# An antibody Fv against the aspartate loop of NlpE

An aspartate, the middle one of three in a row, sits on a loop of NlpE, a copper resistance protein from Gammaproteobacteria. It marks the acidic edge of the site that our antibody Fv is modelled to cover. Every structure and effect described here is computed, from predicted complexes judged at their interface, and none is measured.

The target sequence is: MNKKPLIALMSVVALAACQDQKVESPQPAEQPVMADSAHSARTALDWNGIYKGSVPCSDCAGTNLLLELKMDGQYSLGRSYMDKMSAMVMEEGEFTWNDAGNAVQVGEYRFFVAENQLFLVASDEQRLVDDDGEPYTLSKDMM

The starting Fv is: VH: EVQLQQSGPELEKPGASVKISCKASGYTFISFRINWVKQSNGKSLEWIGNIFPGLGRISYNQKFKGRATLTVDKSSSTAYMQLKSLTSEDSAVYYCARNRHGIPAFTYWGQGTTLTVSS VL: DIQMTQSPASLSASVGETVTITCRASKNIENNLAWYQQKQGKSPQLLVYNANNLAEGVPSRFSGSGSGTQFSLKINSLQPEDFGSYYCQHYYDESLTFGGGTKLEIK

Modelled complex:
């Protein structure tokens, strides 16, 4: 029983438009911080690969995921449960993109696709976060 | 601060249905499962089920499948537990509860809702 | 479902004594066990998770031990505020079964 949880969450690009509060003629943000609406993650990012991280678990401390997204639309998903000695359970299947090409459905999970990261999201694509406000993140295994 | 505020006491007749609420505050509602627990006679604890609002996943204790229905209203950060076809054996205190990520047991509990089923 | 057999069902002890409450699982649950305290008229409160980890704010006179099928909660130097009911619960699978409870009465 071992544990070293931690993939330190590195650098989330904050898409922040700082709106002036009620001051004189506040200017709305004239440009988005990131203008990626013309390109989808599917077409613009190297999204294929192996990702690792943890997500919530109903009967354990968390579920460790080892997820491979393949270029042909197939996935391989390994689950191991924190604080349990059971072997990793493997699942394979087809993932699908949302219409915008920036999120994937992988079995029961939905992930927003960012550069070298996947963020667990709700079915309406709101980001899911822990009690510290940190998103449940899978980080790409860079080999 | 995480808080789970439950609806008030319920009095029902056999054969009726009841819906108990659990309003969450102090955290991101969609990001955590809400569990429901029954306590009979101030003693026996039974897990009823849980719902993960963000993923829409619901799990039930086999004893309560078909009689208990778990739902959420994301806009009000409120979870609901409905019991149908009530009998006197459903008279109990019902709790909602939540774990912290990384701690599998229930760290946060509602104050409980007393249900009395009598003819 | 995994059955959790808790003993004793009730226990009387004096302030300052050390008591031990046990819980047995019907199958190997590894360390997937929690202990809760419930004072009269209140909700349960988490004391121990993963068999031997104290929850935040729990006094060090409480300790959990065991693995597999046999588990214990020990309360050293019993205080008046420790009376109430104690429950074990497993989370080895989604059955999440509780023990039958132990009522601790202070003499």
């Amino acid at each position: 029983m071992n544990k070293k949880p931690l993939i330190a969450l590195m650098s989330v690009v904050a898409l922040a438009a700082c709106q002036d509060q009620k001051v004189e003629s506040p200017q709305p943000a004239e440009q988005p911080v990131m203008a990626d609406s013309a390109h989808s993650a599917r077409t613009a990012l190297d999204w294929n690969g192996i990702y690792k991280g943890s997500v919530p678990c109903s009967d354990c401390a968390g579920t460790n995921l080892l997820l491979e997204l393949k270029m042909d639309g197939q996935y391989s998903l390994g689950r191991s449960y924190m604080d349990k000695m059971s072997a990793m359970v493997m699942e394979e299947g087809e993932f699908t993109w949302n219409d915008a090409g920036n999120a994937v459905q992988v079995g029961e999970y939905r992930f927003f696709v960012a550069e070298n990261q996947l963020f667990l999201v709700a079915s309406d694509e709101q980001r899911l976060v822990d009690d510290d406000g940190e998103p449940y993140t899978l980080s790409k295994d860079m080999m | 601060e995480v808080q789970l505020q439950q609806s008030g006491p319920e009095l029902e007749k056999p054969g009726a249905s009841v819906k108990i609420s659990c309003k969450a505050s102090g955290y991101t509602f969609i990001s955590f499962r809400i569990n429901w627990v029954k306590q009979s006679n101030g003693k026996s604890l039974e897990w009823i089920g849980n719902i993960f609002p963000g993923l829409g996943r619901i799990s039930y204790n086999q004893k309560f499948k078909g009689r208990a229905t778990l739902t959420v209203d994301k806009s009000s950060s409120t979870a609901y537990m409905q019991l149908k076809s009530l009998t006197s054996e459903d008279s109990a205190v019902y709790y909602c509860a939540r774990n912290r990520h990384g701690i599998p047991a229930f760290t946060y509990w509602g104050q409980g809702t007393t249900l009395t089923v009598s003819s | 479902d995994i059955q959790m057999t808790q003993s004793p069902a009730s226990l009387s002890a004096s302030v300052g004594e050390t008591v031990t409450i046990t819980c047995r699982a019907s199958k190997n649950i590894e360390n997937n066990l929690a202990w809760y305290q419930q004072k009269q008229g209140k909700s349960p409160q988490l004391l121990v998770y993963n068999a031997n980890n104290l929850a935040e704010g729990v006094p060090s006179r409480f300790s959990g031990s065991g693995s597999g099928t046999q588990f214990s909660l020990k309360i050293n130097s019993l205080q008046p505020e420790d009376f109430g009911s104690y429950y074990c619960q497993h989370y080895y699978d989604e059955s999440l079964t509780f023990g039958g409870g132990t009522k601790l009465e202070i003499k």

Numbering runs sequentially along each chain. Antibody residues are labelled heavy or light, and unlabelled residues belong to the target.

In the starting model, heavy CDR1 lies along Leu128, Val129, Asp130 and that middle aspartate, Asp131. Heavy CDR2 reaches Pro56, Glu108 and Ser123, while heavy CDR3 spans from Asp131 to Cys60 and Ala61. The light chain meets Ser58, Asp59 and the stretch from Asp83 to Met85. Each mutant is built on the incumbent, the best design so far, and compared with it.

## Histidine in place of heavy Phe32

Heavy Phe32, in CDR1, packs against Asp130 and Asp131. Histidine is evaluated here for its predicted effect on binding, and the call is strongly favorable, so this mutant becomes the incumbent.

The imidazole stays against Asp130 and hydrogen bonds to the Val129 backbone. Heavy Ser31 loses a bond to Tyr136, but CDR3 engages further: heavy Arg100 forms a salt bridge with Asp132, and the heavy His101 backbone bonds to Asp131. A polar ring probably suits these carboxylates better than a phenyl does.

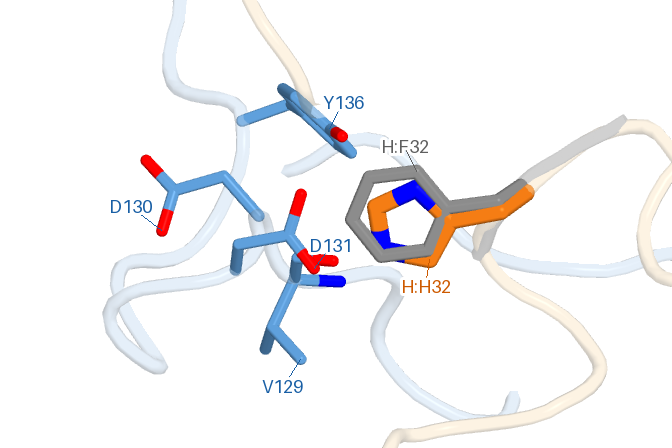
Histidine in place of heavy Phe32 near Val129, Asp130, Asp131 and Tyr136, with the old side chain gray, the new one orange and target residues blue. Here and below, any dashes link polar atoms that lie close in one sampled model; the discussion ignores those that don't recur across predictions.

## Leucine in place of light Glu94

Light Glu94, in CDR3, hydrogen bonds to Ser58 and rests on Asp59, which its backbone also binds. Against the target, the leucine mutant is predicted to perform worse than the incumbent.

Leucine touches both residues and keeps the backbone bond, but cannot bond to Ser58. Burying polar groups under a hydrocarbon is the likely cost.

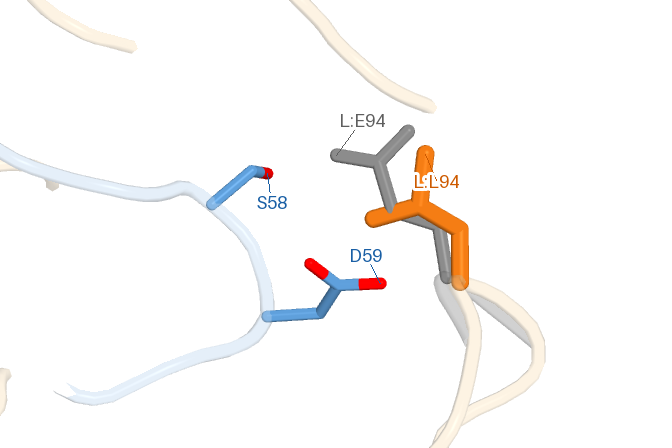
Leucine in place of light Glu94, with Ser58 and Asp59.

## Glutamine in place of light Glu30

Light Glu30, in CDR1, lies against Met85 and hydrogen bonds to its backbone. The glutamine mutant behaves in the model as a weaker binder and is set aside.

Glutamine keeps both interactions, so the local contacts do not explain the result. Attraction to nearby Lys84 may be lost, and across the interface heavy His101 gives up its bond to Asp131.

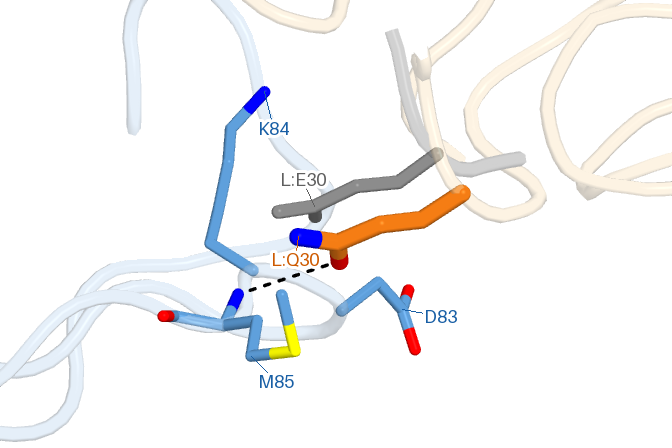
Glutamine in place of light Glu30, with Asp83, Lys84 and Met85.

## Leucine in place of heavy Gly54, arginine in place of light Tyr92

Both original residues use their backbones to hydrogen bond, heavy Gly54 in CDR2 to Ser123 and light Tyr92 in CDR3 to Lys84. The predicted effect of the pair is strongly unfavorable.

The leucine finds Leu128, the arginine only grazes Lys84, and both bonds disappear. The Fv shifts, loosening heavy CDR1 from Gln126 and Val129. There may be no room for a side chain at heavy position 54, though either mutation could be responsible.

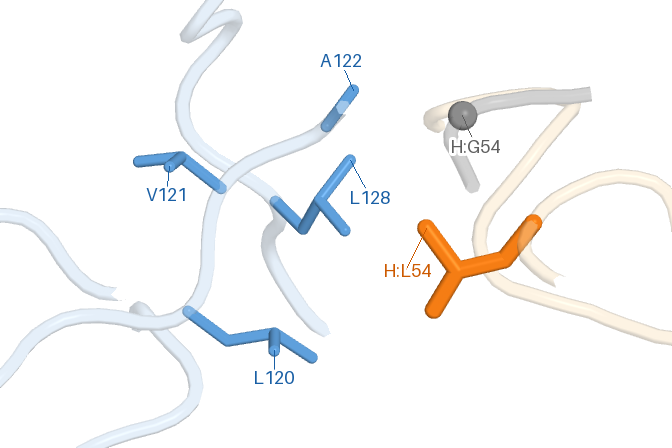
Leucine in place of heavy Gly54, with Leu120, Val121, Ala122 and Leu128.

## Asparagine in place of heavy Leu55

Heavy Leu55, in CDR2, packs against Leu128. With asparagine here, the Fv is predicted to do worse than the incumbent.

The pose shifts, leaving the asparagine brushing Ser58 and pulling heavy Ile30 off Gln126 and Leu128. The leucine pair seems to hold a small hydrophobic cluster together, which an amide cannot do.

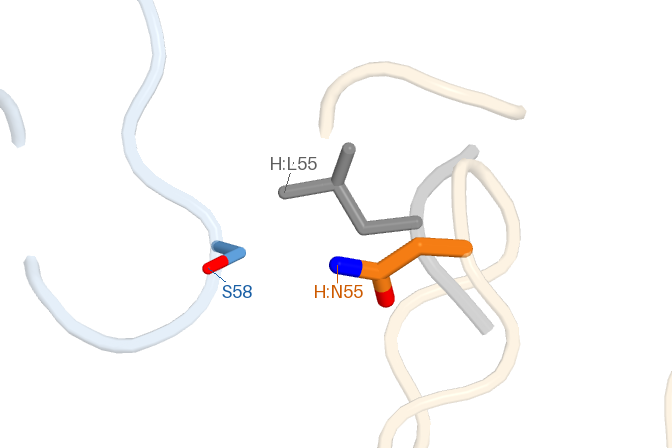
Asparagine in place of heavy Leu55 near Ser58, with the old binder laid onto the new pose.

## Glutamate in place of heavy Ser31, lysine in place of light Tyr92

Heavy Ser31, in CDR1, sits against Leu128 and Val129 and hydrogen bonds to the Val129 backbone, while light Tyr92 supplies its bond to Lys84. This mutant is modelled as a badly compromised binder.

The Fv docks differently, with the glutamate hardly reaching Leu128 and the lysine hardly reaching Met85. Each mutation brings a charge toward its like, near the aspartate run or Lys84, so either could be the cause.

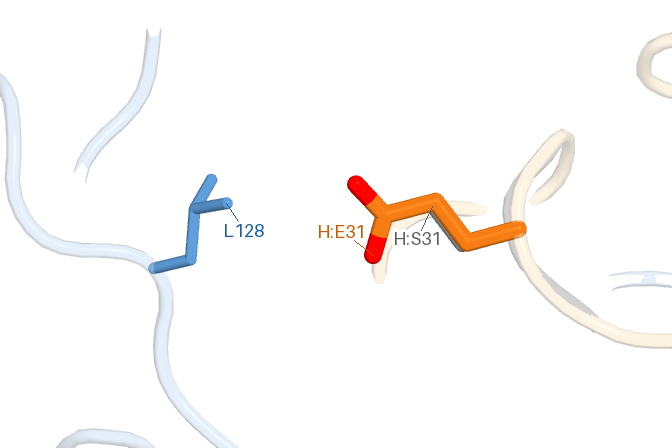
Glutamate in place of heavy Ser31 near Leu128, with the old binder laid onto the new pose.

## Glycine in place of heavy Ser31

This mutation removes the side chain that meets Leu128 and Val129. The computed verdict on binding is strongly unfavorable.

Glycine makes a backbone bond to Tyr136 but loses the packing and the bond to Val129. Small as it is, the serine appears to fasten CDR1 to this loop.

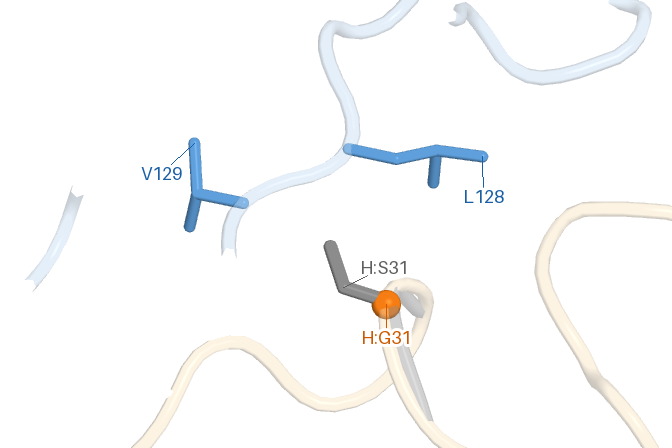
Glycine in place of heavy Ser31 near Leu128 and Val129, with the old binder laid onto the new pose.

## Asparagine in place of heavy Arg98

Heavy Arg98, at the base of CDR3, forms a salt bridge with Asp131. The asparagine mutant is predicted to perform far worse than the incumbent.

No reliable docking emerges, so there are no new contacts to read. A short neutral amide presumably lacks both the reach and the charge to hold Asp131.

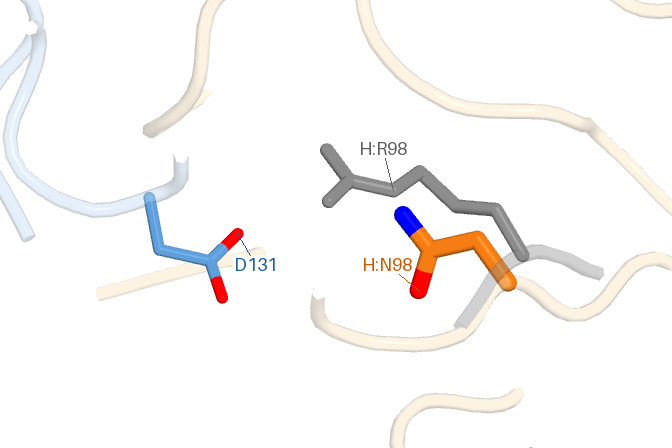
Asparagine in place of heavy Arg98, with Asp131.

## Tyrosine in place of heavy Ile30, alanine in place of light Leu96

Heavy Ile30, in CDR1, rests on Gln126 and Leu128, whereas light Leu96, in CDR3, only skims Asp59. The double mutant comes out as a much weaker predicted binder.

Its placement on the target is uncertain. Tyrosine may be too bulky beside Leu128, or alanine may undermine light CDR3, and the two effects cannot be separated.

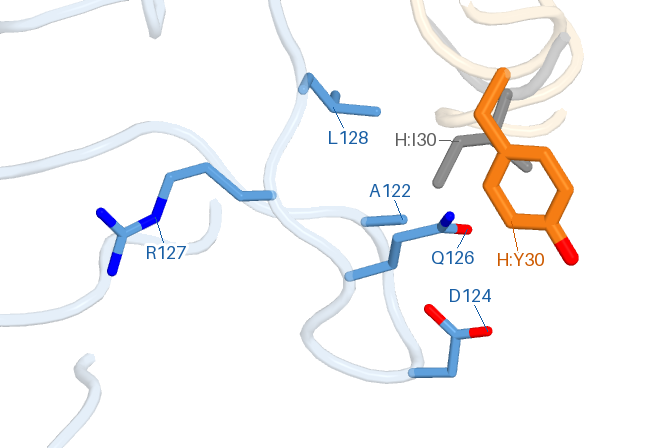
Tyrosine in place of heavy Ile30, with Ala122, Asp124, Gln126, Arg127 and Leu128.

## Lysines in place of light Tyr91 and Tyr92

Both tyrosines hydrogen bond to Lys84 through their backbones, and light Tyr91 also lies against Asp59. For two lysines, the predicted call is strongly unfavorable.

The model finds no convincing pose. Added positive charge probably repels Lys84, and the rings may be needed to shape the loop that receives it.

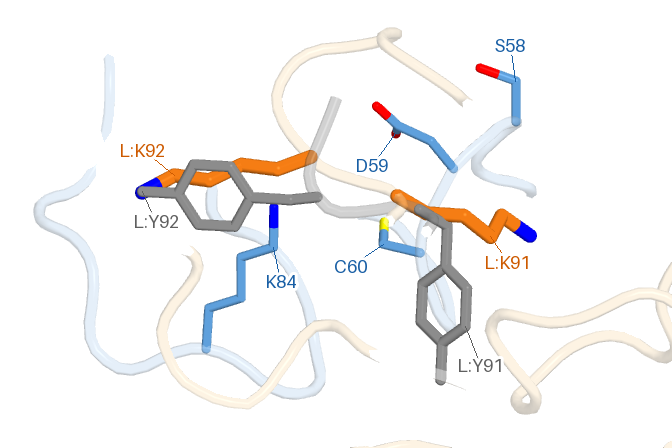
Lysines in place of light Tyr91 and Tyr92, with Ser58, Asp59, Cys60 and Lys84.

## Tyrosine in place of heavy Gly54, aspartate in place of heavy Arg57

In CDR2, heavy Gly54 bonds to Ser123 and heavy Arg57 forms a salt bridge with Glu108. This mutant is computed to fare far worse than the incumbent.

The tyrosine makes extensive contacts, including Tyr109, Val121 and Leu128, and the aspartate bonds to Ser58. But the aspartate also sits close to the like charge of Glu108, and the Fv shifts, stripping CDR1 from Val129. The new contacts apparently do not repay the lost ones.

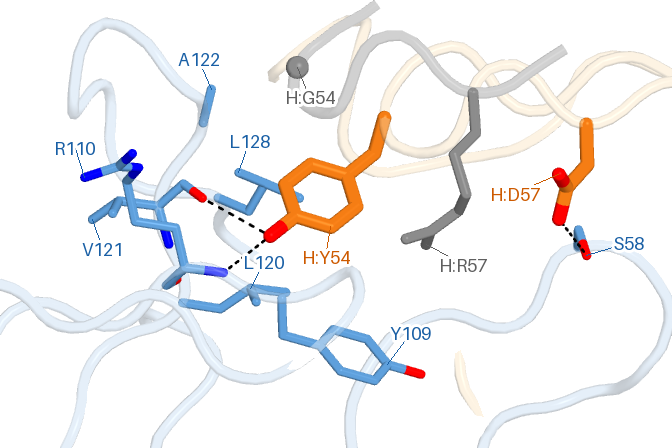
Tyrosine in place of heavy Gly54 and aspartate in place of heavy Arg57, with Ser58, Tyr109, Arg110, Leu120, Val121, Ala122 and Leu128.

## Proline in place of heavy Arg57, glutamate in place of heavy Gly102

Heavy Arg57 pairs with Glu108, and heavy Gly102, in CDR3, lightly touches Ala61. The mutant behaves in the prediction as a severely compromised binder.

Proline makes no lasting contact, while the glutamate gains a backbone bond to Ala61. Losing the salt bridge and adding negative charge against an acidic surface could both contribute.

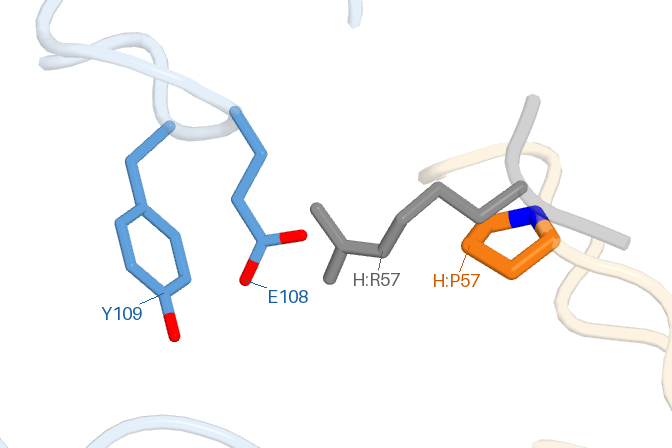
Proline in place of heavy Arg57, with Glu108 and Tyr109.

## Alanine in place of heavy Gly54

Alanine adds just a methyl group to the residue whose backbone meets Ser123. Its predicted effect on binding is strongly unfavorable.

The Ser123 bonding goes, the pose shifts, and contacts with Leu128 and Val129 are lost. This isolates the position: glycine is probably needed for close approach or for a backbone conformation that other residues adopt poorly.

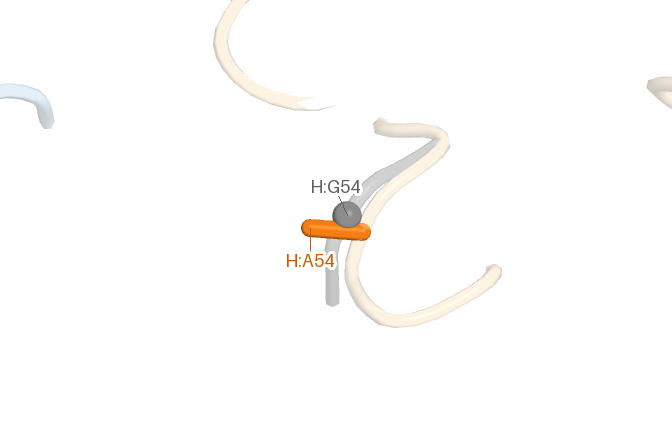
Alanine in place of heavy Gly54, with the old binder laid onto the new pose and no target residue close enough to draw.

## Threonine in place of heavy His101, glutamine in place of light Glu30

Heavy His101, in CDR3, packs against Asp130 and Tyr136 and bonds to Asp131 through its backbone, while light Glu30 contacts Met85. The mutant is predicted to outperform the incumbent and replaces it, carrying both mutations forward.

Threonine nestles against Asp130 and Asp131, adding hydrogen bonds to the side chain and backbone of Asp131. Glutamine keeps the Met85 contacts, and heavy His32 loses its bond to Val129. Since the glutamine was unfavorable alone, the gain probably comes from threonine, whose hydroxyl suits an aspartate.

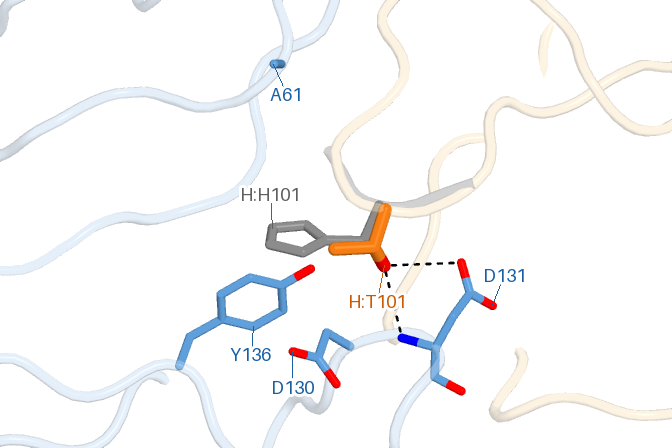
Threonine in place of heavy His101, with Ala61, Asp130, Asp131 and Tyr136.

## Valine in place of heavy Ser31, lysine in place of light Tyr91

Heavy Ser31 still holds Leu128 and Val129, and light Tyr91 still meets Asp59 and Lys84. This mutant is modelled as a far poorer binder than the incumbent.

No dependable pose is found. Valine lacks the hydroxyl that bonds to Val129, and lysine again brings positive charge toward Lys84, so either might account for the loss.

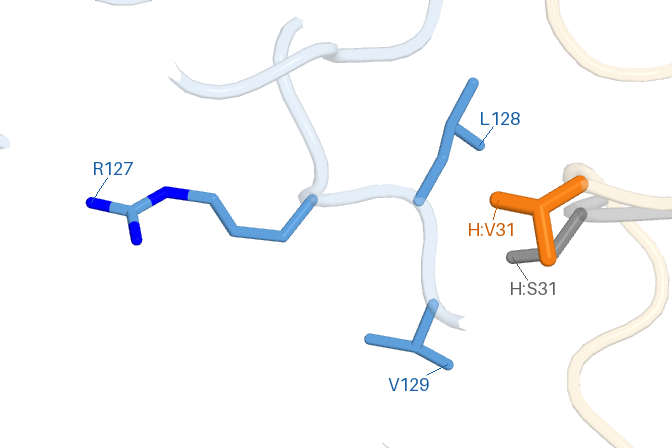
Valine in place of heavy Ser31 near Arg127, Leu128 and Val129, with the mutant laid onto the earlier design's pose.

## Lysine in place of heavy Asn99, serine in place of light Asn31

Both asparagines make only glancing contact, heavy Asn99 in CDR3 with Asp131 and light Asn31 in CDR1 with Asp83. The predicted effect is favorable, and the mutant becomes the incumbent.

The lysine hydrogen bonds to the backbones of Cys57, Ser58 and Cys60, while the serine has no consistent contact. Heavy Asn50 gains a bond to Ser58, and light Asn50 packs against Asp83. An ammonium group among backbone carbonyls is a plausible explanation, but neither mutation is tested alone.

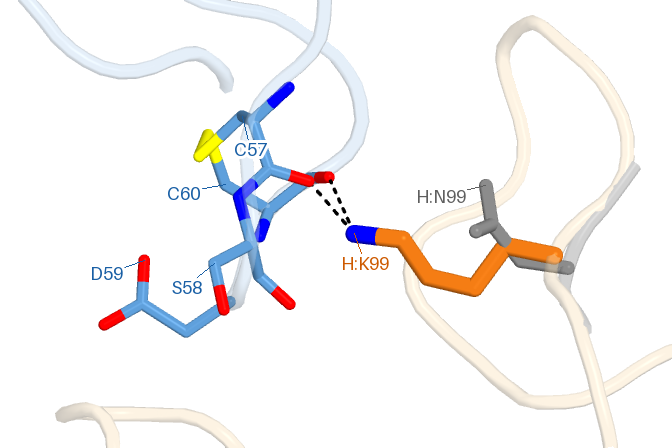
Lysine in place of heavy Asn99, with Cys57, Ser58, Asp59 and Cys60.

## The resulting Fv

This last incumbent is the best design overall, with a confidently modelled interface and much better predicted binding than the start. It carries heavy His32, Lys99 and Thr101, with light Gln30 and Ser31.

Its sequence is: VH: EVQLQQSGPELEKPGASVKISCKASGYTFISHRINWVKQSNGKSLEWIGNIFPGLGRISYNQKFKGRATLTVDKSSSTAYMQLKSLTSEDSAVYYCARKRTGIPAFTYWGQGTTLTVSS VL: DIQMTQSPASLSASVGETVTITCRASKNIQSNLAWYQQKQGKSPQLLVYNANNLAEGVPSRFSGSGSGTQFSLKINSLQPEDFGSYYCQHYYDESLTFGGGTKLEIK

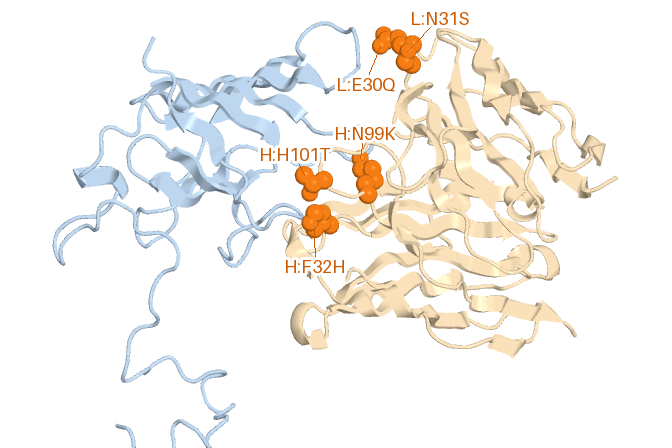
The whole final complex, with the target pale blue, the binder pale orange and side chains that differ from the start as orange spheres.

## What NlpE wants from a binder

Around Asp130 to Asp132, the predictions favor positive charge and hydrogen bond donors: heavy Arg98 and Arg100 for salt bridges, with polar His32 and Thr101 alongside. At Leu128 and Val129 they favor a close fit, with aliphatic heavy Ile30 and Leu55 and the small hydroxyl of heavy Ser31. Heavy position 54 calls for glycine against Ser123, and heavy Arg57 provides the countercharge to Glu108.

The loop from Cys57 to Cys60 appears to suit polar partners, such as light Glu94 and the long reach of heavy Lys99. Lys84 is best met by the backbones of light Tyr91 and Tyr92.

The models argue against any side chain at heavy position 54, against giving up the heavy Ser31 hydroxyl or the heavy Arg98 salt bridge, and against a hydrophobic residue at light position 94. Less certainly, since these mutations come in pairs, they disfavor new acids facing the acidic patches and new positive charges beside Lys84.